Tuning a nanobody against a recombinase catalytic domain

The surface covered by this nanobody consists of a short strand and the helices and loops around it, with hydrophobic side chains lying among glutamates. It belongs to the target, a resolvase/invertase-type recombinase catalytic domain-containing protein from Streptomycetaceae. The 126-residue binder meets it mainly through the CDR2 and CDR3 loops.

Target sequence: MNHKTSVAYGYMRVFCDVTSQQVLAMEARIHRFAQVERLQLVSIYNEFVNGDQSVFNDLVTEVKRASAEVVIVPSLRHFSRNGLLQSLMLSRLEDAAGVEVLTLKEDGADREVPQ

Starting nanobody: EVQLQASGGGLVQAGGSLRLSCAASGRTFSNYGVAWFRQAPGKEREFVTAITARGRFTSYTDSVKGRFTISRDNAKNTVYLEMNSLKPEDTAVYYCATVRVINYRYYSRPEEYDYWGQGTQVTVSS

Computed backbone of the complex, before any changes:
Amino acid sequence: MNHKTSVAYGYMRVFCDVTSQQVLAMEARIHRFAQVERLQLVSIYNEFVNGDQSVFNDLVTEVKRASAEVVIVPSLRHFSRNGLLQSLMLSRLEDAAGVEVLTLKEDGADREVPQ
Amino acid sequence: EVQLQASGGGLVQAGGSLRLSCAASGRTFSNYGVAWFRQAPGKEREFVTAITARGRFTSYTDSVKGRFTISRDNAKNTVYLEMNSLKPEDTAVYYCATVRVINYRYYSRPEEYDYWGQGTQVTVSS
């Protein structure tokens, strides 16, 4: 029947200027990652309201209930562009179930590094 | 806040082994991904290996695969690099670095890491 594999969830924020094609492409990348890493990807949680955390709060509850092991995000800006809030959201996921959070693409928007 | 200390370097003959340690002071090393980079004189810093916060994922540059092993003991706030079958080409200063969340595609780029330890010298004589 089922063999025990690591349970995974996705989380992404749908920014106002992102097309339906871009959303589908990012979801496909999350699915492909989970397939390659042999993770049981249960669901991808999409947050549509800018600045809202209601879908994220639902994710934290589900991660705890399911004892999830991995959460996949496209980049850290999908949590928040505010570094403090981003750190707090990461901590909430980790405290709920000890999950491994991973990003899939270069986080250019979060790295305002002077050269 | 994470402060890193790399140690365990030294002089060893080719074919020998060393174990490097990257220790953190601070509250939650278990929440950070860690990588080892190395820099030989006159060369740019290059990626060696990385491990995710829970150790679920690791990656190695091709030249060290099968010879080096990264591991972590989060109870001791320490990441280890076991180096076997050492070659003169492995001579470099080895640095550990951390980031809150490892980028699965770009973990080999130094700019992906926010905190860096002091390096430890590894010298492999022929």
């Amino acid at each position: 029947m089922n063999h025990k594999t690591s349970v995974a969830y996705g989380y992404m924020r749908v920014f106002c200027d992102v097309t339906s094609q871009q959303v589908l492409a990012m979801e496909a990348r999350i699915h492909r990652f989970a397939q390659v890493e042999r993770l049981q990807l249960v669901s991808i949680y999409n947050e549509f309201v800018n600045g809202d955390q209601s879908v994220f709060n639902d994710l934290v509850t589900e991660v705890k209930r399911a004892s999830a092991e991995v959460v996949i995000v496209p980049s850290l800006r999908h949590f928040s562009r505010n570094g403090l809030l981003q750190s707090l959201m990461l901590s909430r996921l980790e405290d709920a179930a000890g999950v491994e959070v991973l990003t899939l693409k270069e986080d250019g928007a979060d790295r305002e590094v002077p050269q | 806040e994470v402060q890193l200390q790399a140690s365990g370097g030294g002089l060893v003959q080719a074919g020998g082994s060393l174990r490097l340690s990257c220790a953190a002071s601070g509250r939650t090393f278990s929440n950070y991904g860690v990588a080892w980079f190395r820099q030989a004189p006159g060369k740019e810093r290059e990626f060696v290996t990385a491990i995710t916060a829970r150790g679920r994922f690791t990656s190695y540059t091709d030249s060290v695969k099968g010879r080096f092993t990264i591991s972590r003991d989060n109870a001791k706030n320490t990441v280890y690099l076991e180096m076997n079958s050492l070659k003169p080409e492995d001579t470099a200063v080895y640095y550990c670095a951390t980031v809150r969340v490892i980028n699965y595609r770009y973990y080999s780029r130094p700019e992906e890491y926010d905190y860096w330890g002091q390096g430890t010298q590894v010298t492999v004589s022929s």

All structures and outcomes here come from prediction, not measurement, and real binding may differ. Numbering is sequential along each chain and follows no antibody scheme. Each step makes replacements in the baseline, the best binder so far. Residues belong to the binder unless marked as the target's.

Q: In CDR2, T52 hydrogen bonds to target E100. In CDR3, I102 pairs backbones with target T103, and Y106 rests against target K105. Do T52K, I102T and Y106K together reduce binding?

A: Yes, they greatly reduce predicted binding, and the baseline stays. The model cannot place the variant reliably, so no contacts show which replacement is responsible.

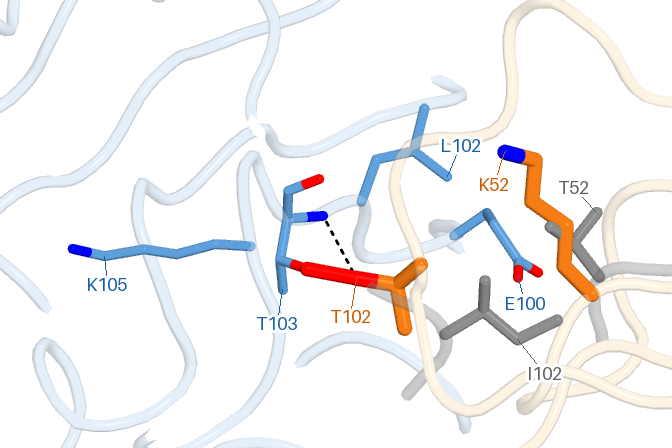
I102T and T52K near target E100, L102, T103 and K105, with old side chains gray, new ones orange and target residues blue. In every panel, a dashed line is a polar contact in that particular model; the text counts only contacts that most of the models share.

Q: R54 in CDR2 touches target G98 and E100. In CDR3, R100 lies against target L90 and forms a salt bridge with target E94, while E112 has no lasting contact. How would you characterise the effect of R54L, R100G and E112P?

A: Very unfavourable: modelled binding suffers, and no dependable complex emerges. Losing the salt bridge could contribute, as could glycine and proline reshaping CDR3.

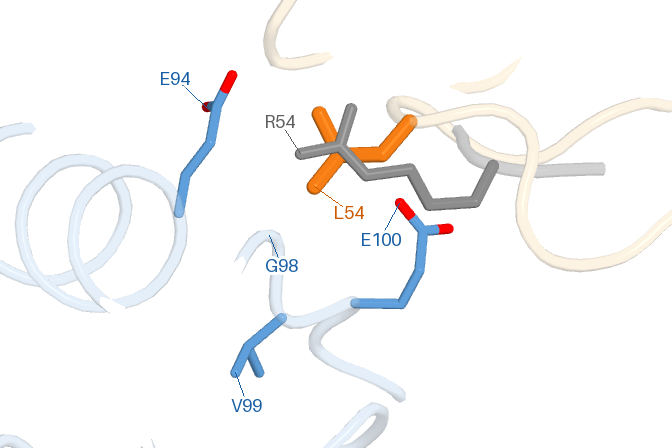
R54L beside target E94, G98, V99 and E100.

Q: Besides touching target G98 and E100, R54 hydrogen bonds to the latter through its backbone. Is the R54K variant worse at binding than the baseline?

A: No, it is predicted to be about equivalent, and it is not kept. Lysine preserves those contacts, although Y104 loses touch with target E37. A backbone bond plausibly has no need for arginine.

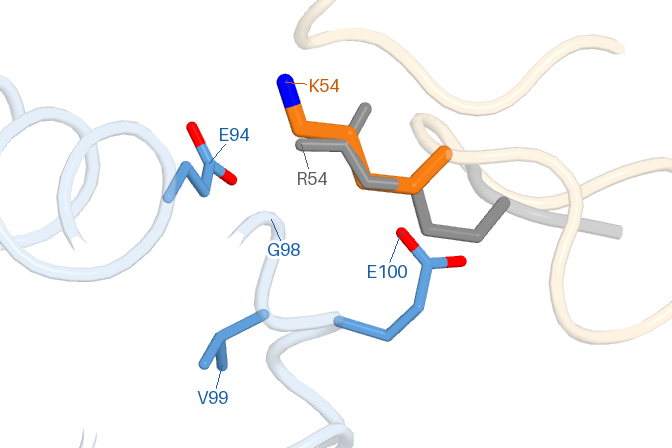
R54K with target E94, G98, V99 and E100.

Q: N31 in CDR1 grazes target E94, and R56 in CDR2 forms a salt bridge with target E69. V101 in CDR3 nestles among target L76, L90, V101, L102 and T103. Do N31Y, R56H and V101T reduce binding?

A: Yes, they reduce it in the prediction, leaving the binder's placement uncertain. Threonine's hydroxyl may be costly in such hydrophobic surroundings, but the other replacements could also matter.

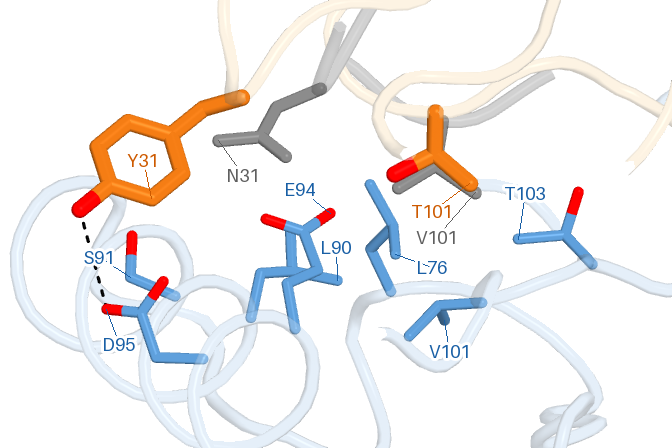
V101T and N31Y among target L76, L90, E94, V101 and T103.

Q: R54 and R56 both lean on target E100, while N103 in CDR3 only brushes target T103, L104 and K105. What is the effect of R54S, R56Y and N103F?

A: Strongly unfavourable: expected binding suffers, with no trustworthy bound structure. Removing two positive charges beside target glutamates is one possible cause, inseparable here from the added aromatic bulk.

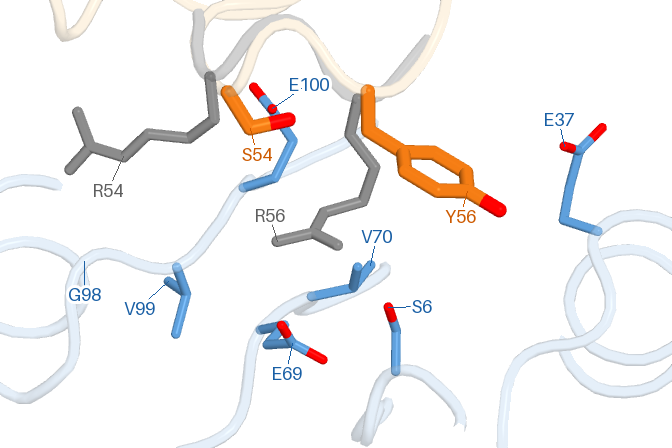
R56Y and R54S, laid onto the earlier design's pose, near target E37, E69, G98 and E100.

Q: The small T52 side chain sits against target E100 and hydrogen bonds to it. Is the T52R variant worse at binding than the baseline?

A: Yes, it is predicted to be far worse, and its position on the target is unresolved. Arginine might seem a natural partner for glutamate, but there is probably too little room for it here.

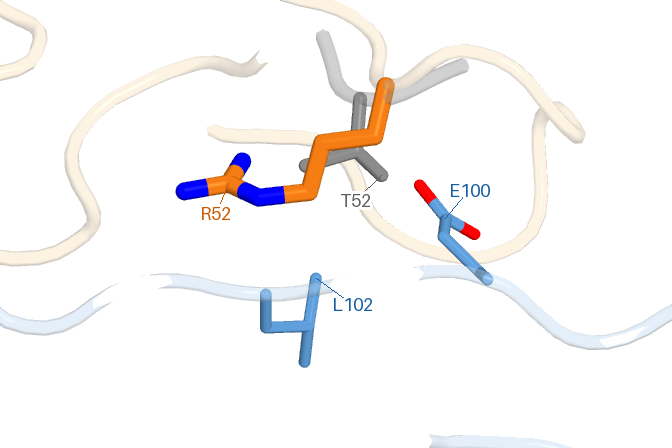
T52R beside target E100 and L102.

Q: T52 and R54 both contact target E100, and R105 in CDR3 lies near a like charge, target R29. Do T52H, R54Y and R105E reduce binding?

A: Yes, computed binding falls sharply, and no reliable arrangement remains. The charge reversal looks sensible, but any benefit is hidden. Crowding at position 52 would fit the earlier lysine and arginine results.

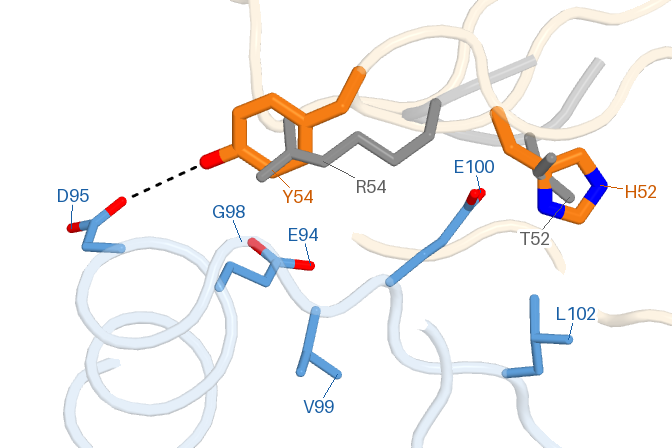
R54Y and T52H near target E94, G98, E100 and L102.

Q: A53 in CDR2 hydrogen bonds through its backbone to target E100. How would you characterise the effect of A53H?

A: Unfavourable: predicted binding suffers, and the model is unsure where the binder sits. Histidine has the same backbone, so its ring may be keeping the loop from approaching closely.

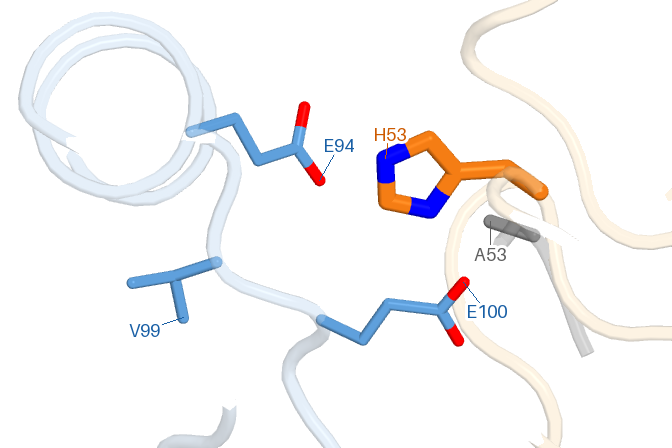
A53H with target E94, V99 and E100.

Q: Y104 in CDR3 touches target F33 and E37 and pairs backbones with target T103. N31 scarcely reaches target E94, and E112 has no regular partner. Is the variant with N31I, Y104L and E112W worse at binding than the baseline?

A: No, it is about equivalent in the model, so the starting design remains the baseline. L104 keeps the backbone bond and touches target F33 and L102, while I31 makes no stable contact. W112 reaches target E106, D107 and R111, and R54 gains a bond to the backbone of target E94. New contacts evidently need not improve a design.

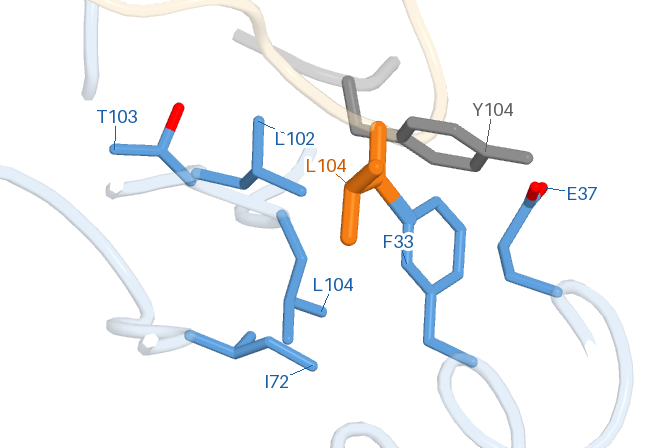
Y104L among target F33, E37, L102, T103 and L104.

Q: The Y104 ring lies against target F33 and E37, both helical residues, while its backbone bonds to the target strand. Does Y104V alone reduce binding?

A: No, it increases predicted binding and joins the baseline. Valine keeps the bond to target T103 and fits against target F33, L102 and L104. A compact, hydrophobic side chain that favours strand geometry probably suits this patch.

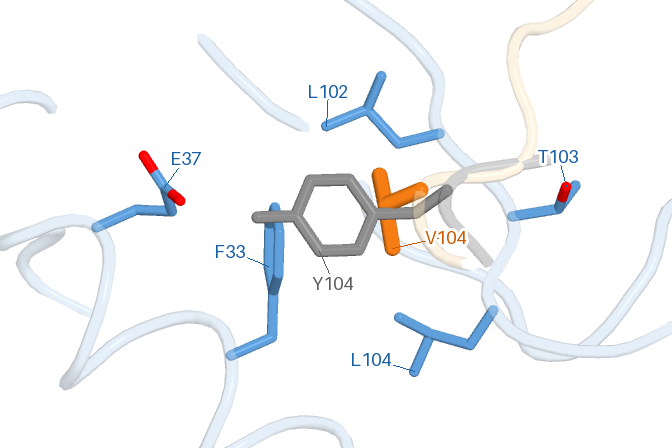
Y104V among target F33, E37, L102, T103 and L104.

Q: T52 bonds to target E100, I102 pairs backbones with target T103, and R105 sits near target R29. What is the effect of T52N, I102F and R105Q?

A: Favourable: modelled binding improves, and all three are carried forward with V104. N52 bonds to and touches target E100, F102 keeps the backbone pairing and adds contact with target L102, and Q105 meets target L104 and K105. Nearby, R56 trades target E100 for target E37 and L39, and G55 loses its bond to target E100. Better packing and relief of repulsion are plausible reasons, though no single replacement can take the credit.

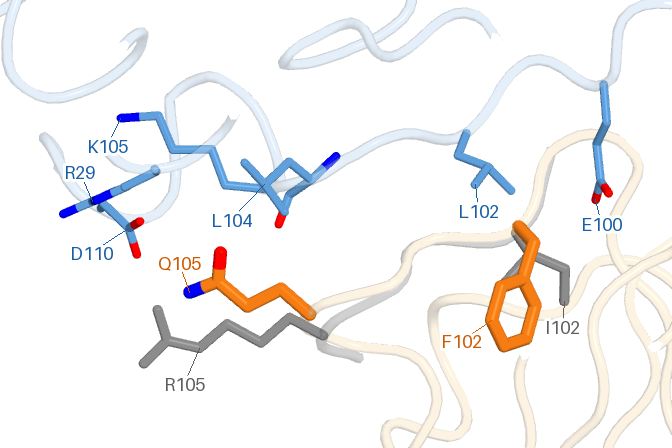
I102F and R105Q near target R29, L102, L104 and K105.

Q: F57 in CDR2 lies against target F33, E37 and L102. V101 sits by target L76 and L90, and both it and F102 touch target L102. Is the variant with F57A, V101I and F102L worse at binding than the baseline?

A: Yes, it is expected to be far worse, with no convincing bound arrangement. Alanine may leave a gap where the ring was, and isoleucine may overfill its site, but their effects cannot be separated from that of F102L.

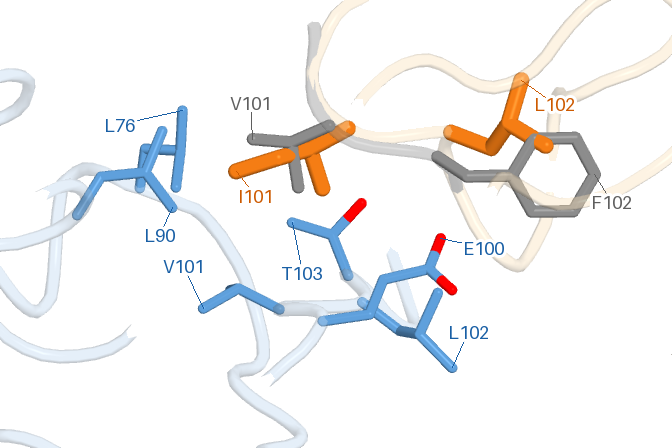
V101I and F102L, laid onto the earlier design's pose, near target L76, L90, V101 and L102.

Q: In the present baseline, R54 touches target G98 and E100 and hydrogen bonds to both. Does R54K reduce binding in this setting?

A: No, predicted binding holds, and the baseline retains arginine. Lysine keeps both bonds and rests against target V99 and E100, apparently doing much the same job.

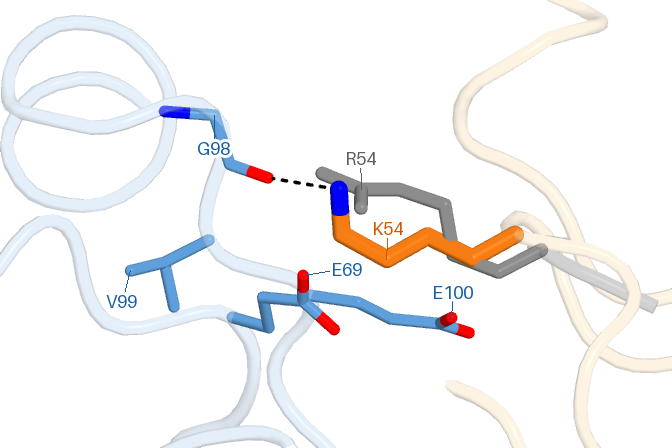
R54K beside target E69, G98, V99 and E100.

Q: V104 contacts target F33, L102 and L104 while pairing backbones with target T103. How would you characterise the effect of V104N?

A: Highly unfavourable: computed binding suffers, and the binder has no assured placement. Asparagine is close to valine in size, so the likely problem is a polar amide against a hydrophobic patch.

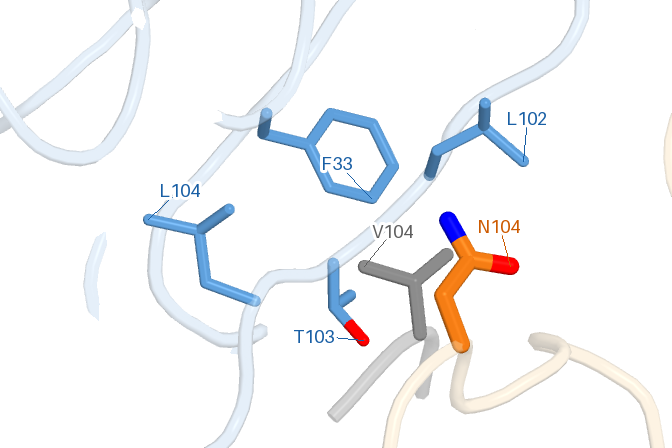
V104N among target F33, L102, T103 and L104.

Q: R54 bonds to the backbone of target G98 with its side chain, and to target E100 with its own backbone. Is the R54G variant worse at binding than the baseline?

A: No, it is predicted to be roughly equivalent, and it is not adopted. Glycine keeps only the bond to target E100, while N103 gains one to the backbone of target K105. The side chain seems dispensable, so the earlier losses involving R54L, R54S and R54Y may stem from their companion replacements.

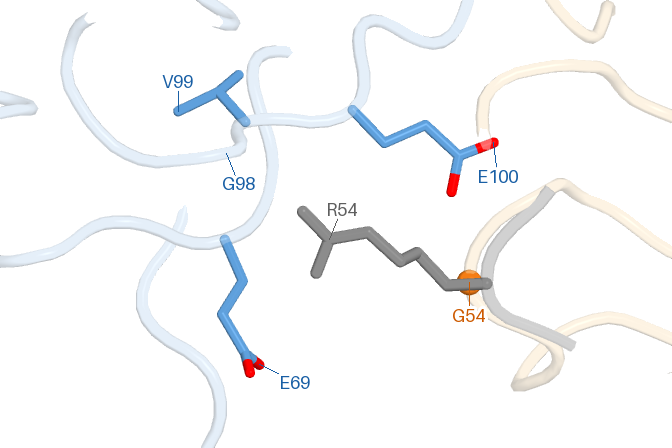
R54G beside target E69, G98, V99 and E100.

Q: R100 touches target L90 and forms a salt bridge with target E94. F102 rests on target L102, and N103 hydrogen bonds to target T103. Do R100K, F102N and N103Y reduce binding?

A: Yes, they reduce modelled binding severely, leaving no reliable structure to inspect. Lysine keeps the charge but changes its geometry, asparagine removes hydrophobic surface, and tyrosine adds bulk. Any of these could contribute.

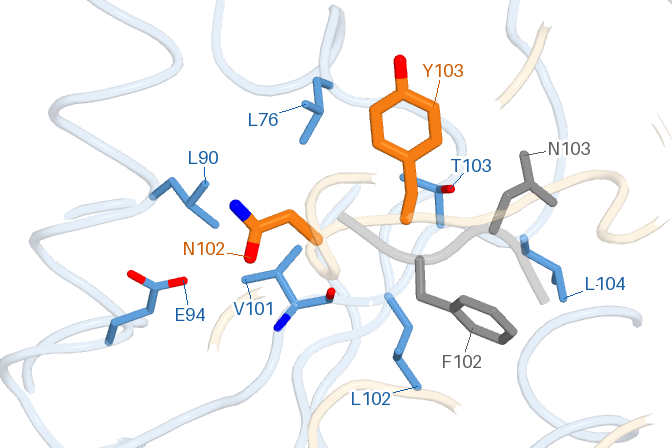
F102N and N103Y, laid onto the earlier design's pose, near target L90, E94, L102 and T103.

The best design carries T52N, I102F, Y104V and R105Q. It is predicted to bind far better than the start, and its interface is modelled with confidence.

Final nanobody: EVQLQASGGGLVQAGGSLRLSCAASGRTFSNYGVAWFRQAPGKEREFVTAINARGRFTSYTDSVKGRFTISRDNAKNTVYLEMNSLKPEDTAVYYCATVRVFNVQYYSRPEEYDYWGQGTQVTVSS

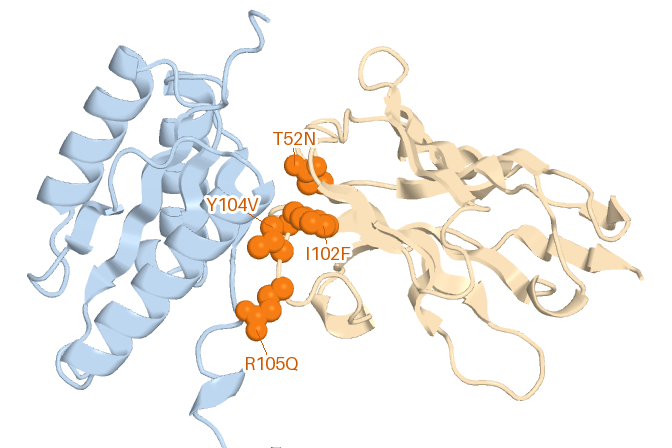
The whole final complex, with the target pale blue, the binder pale orange and side chains that differ from the start as orange spheres.

The predictions favour a binder whose CDR3 pairs backbones with target T103 through positions 102 and 104, with hydrophobic side chains around that pairing. The clearest preference is for valine at 104, ahead of tyrosine and far ahead of asparagine. V101 covers target L76 and L90, F57 covers target F33 and L102, and R100 pairs with target E94. These three, like aromatic F102 and neutral Q105, are supported only by combined replacements.

In CDR2, the predictions favour small residues that hydrogen bond to target E100: threonine or asparagine at 52, and alanine, through its backbone, at 53. Position 54 is freer, accepting arginine, lysine or glycine. They argue against bulk at 52 or 53, even when it brings a complementary charge, and against a polar amide at 104.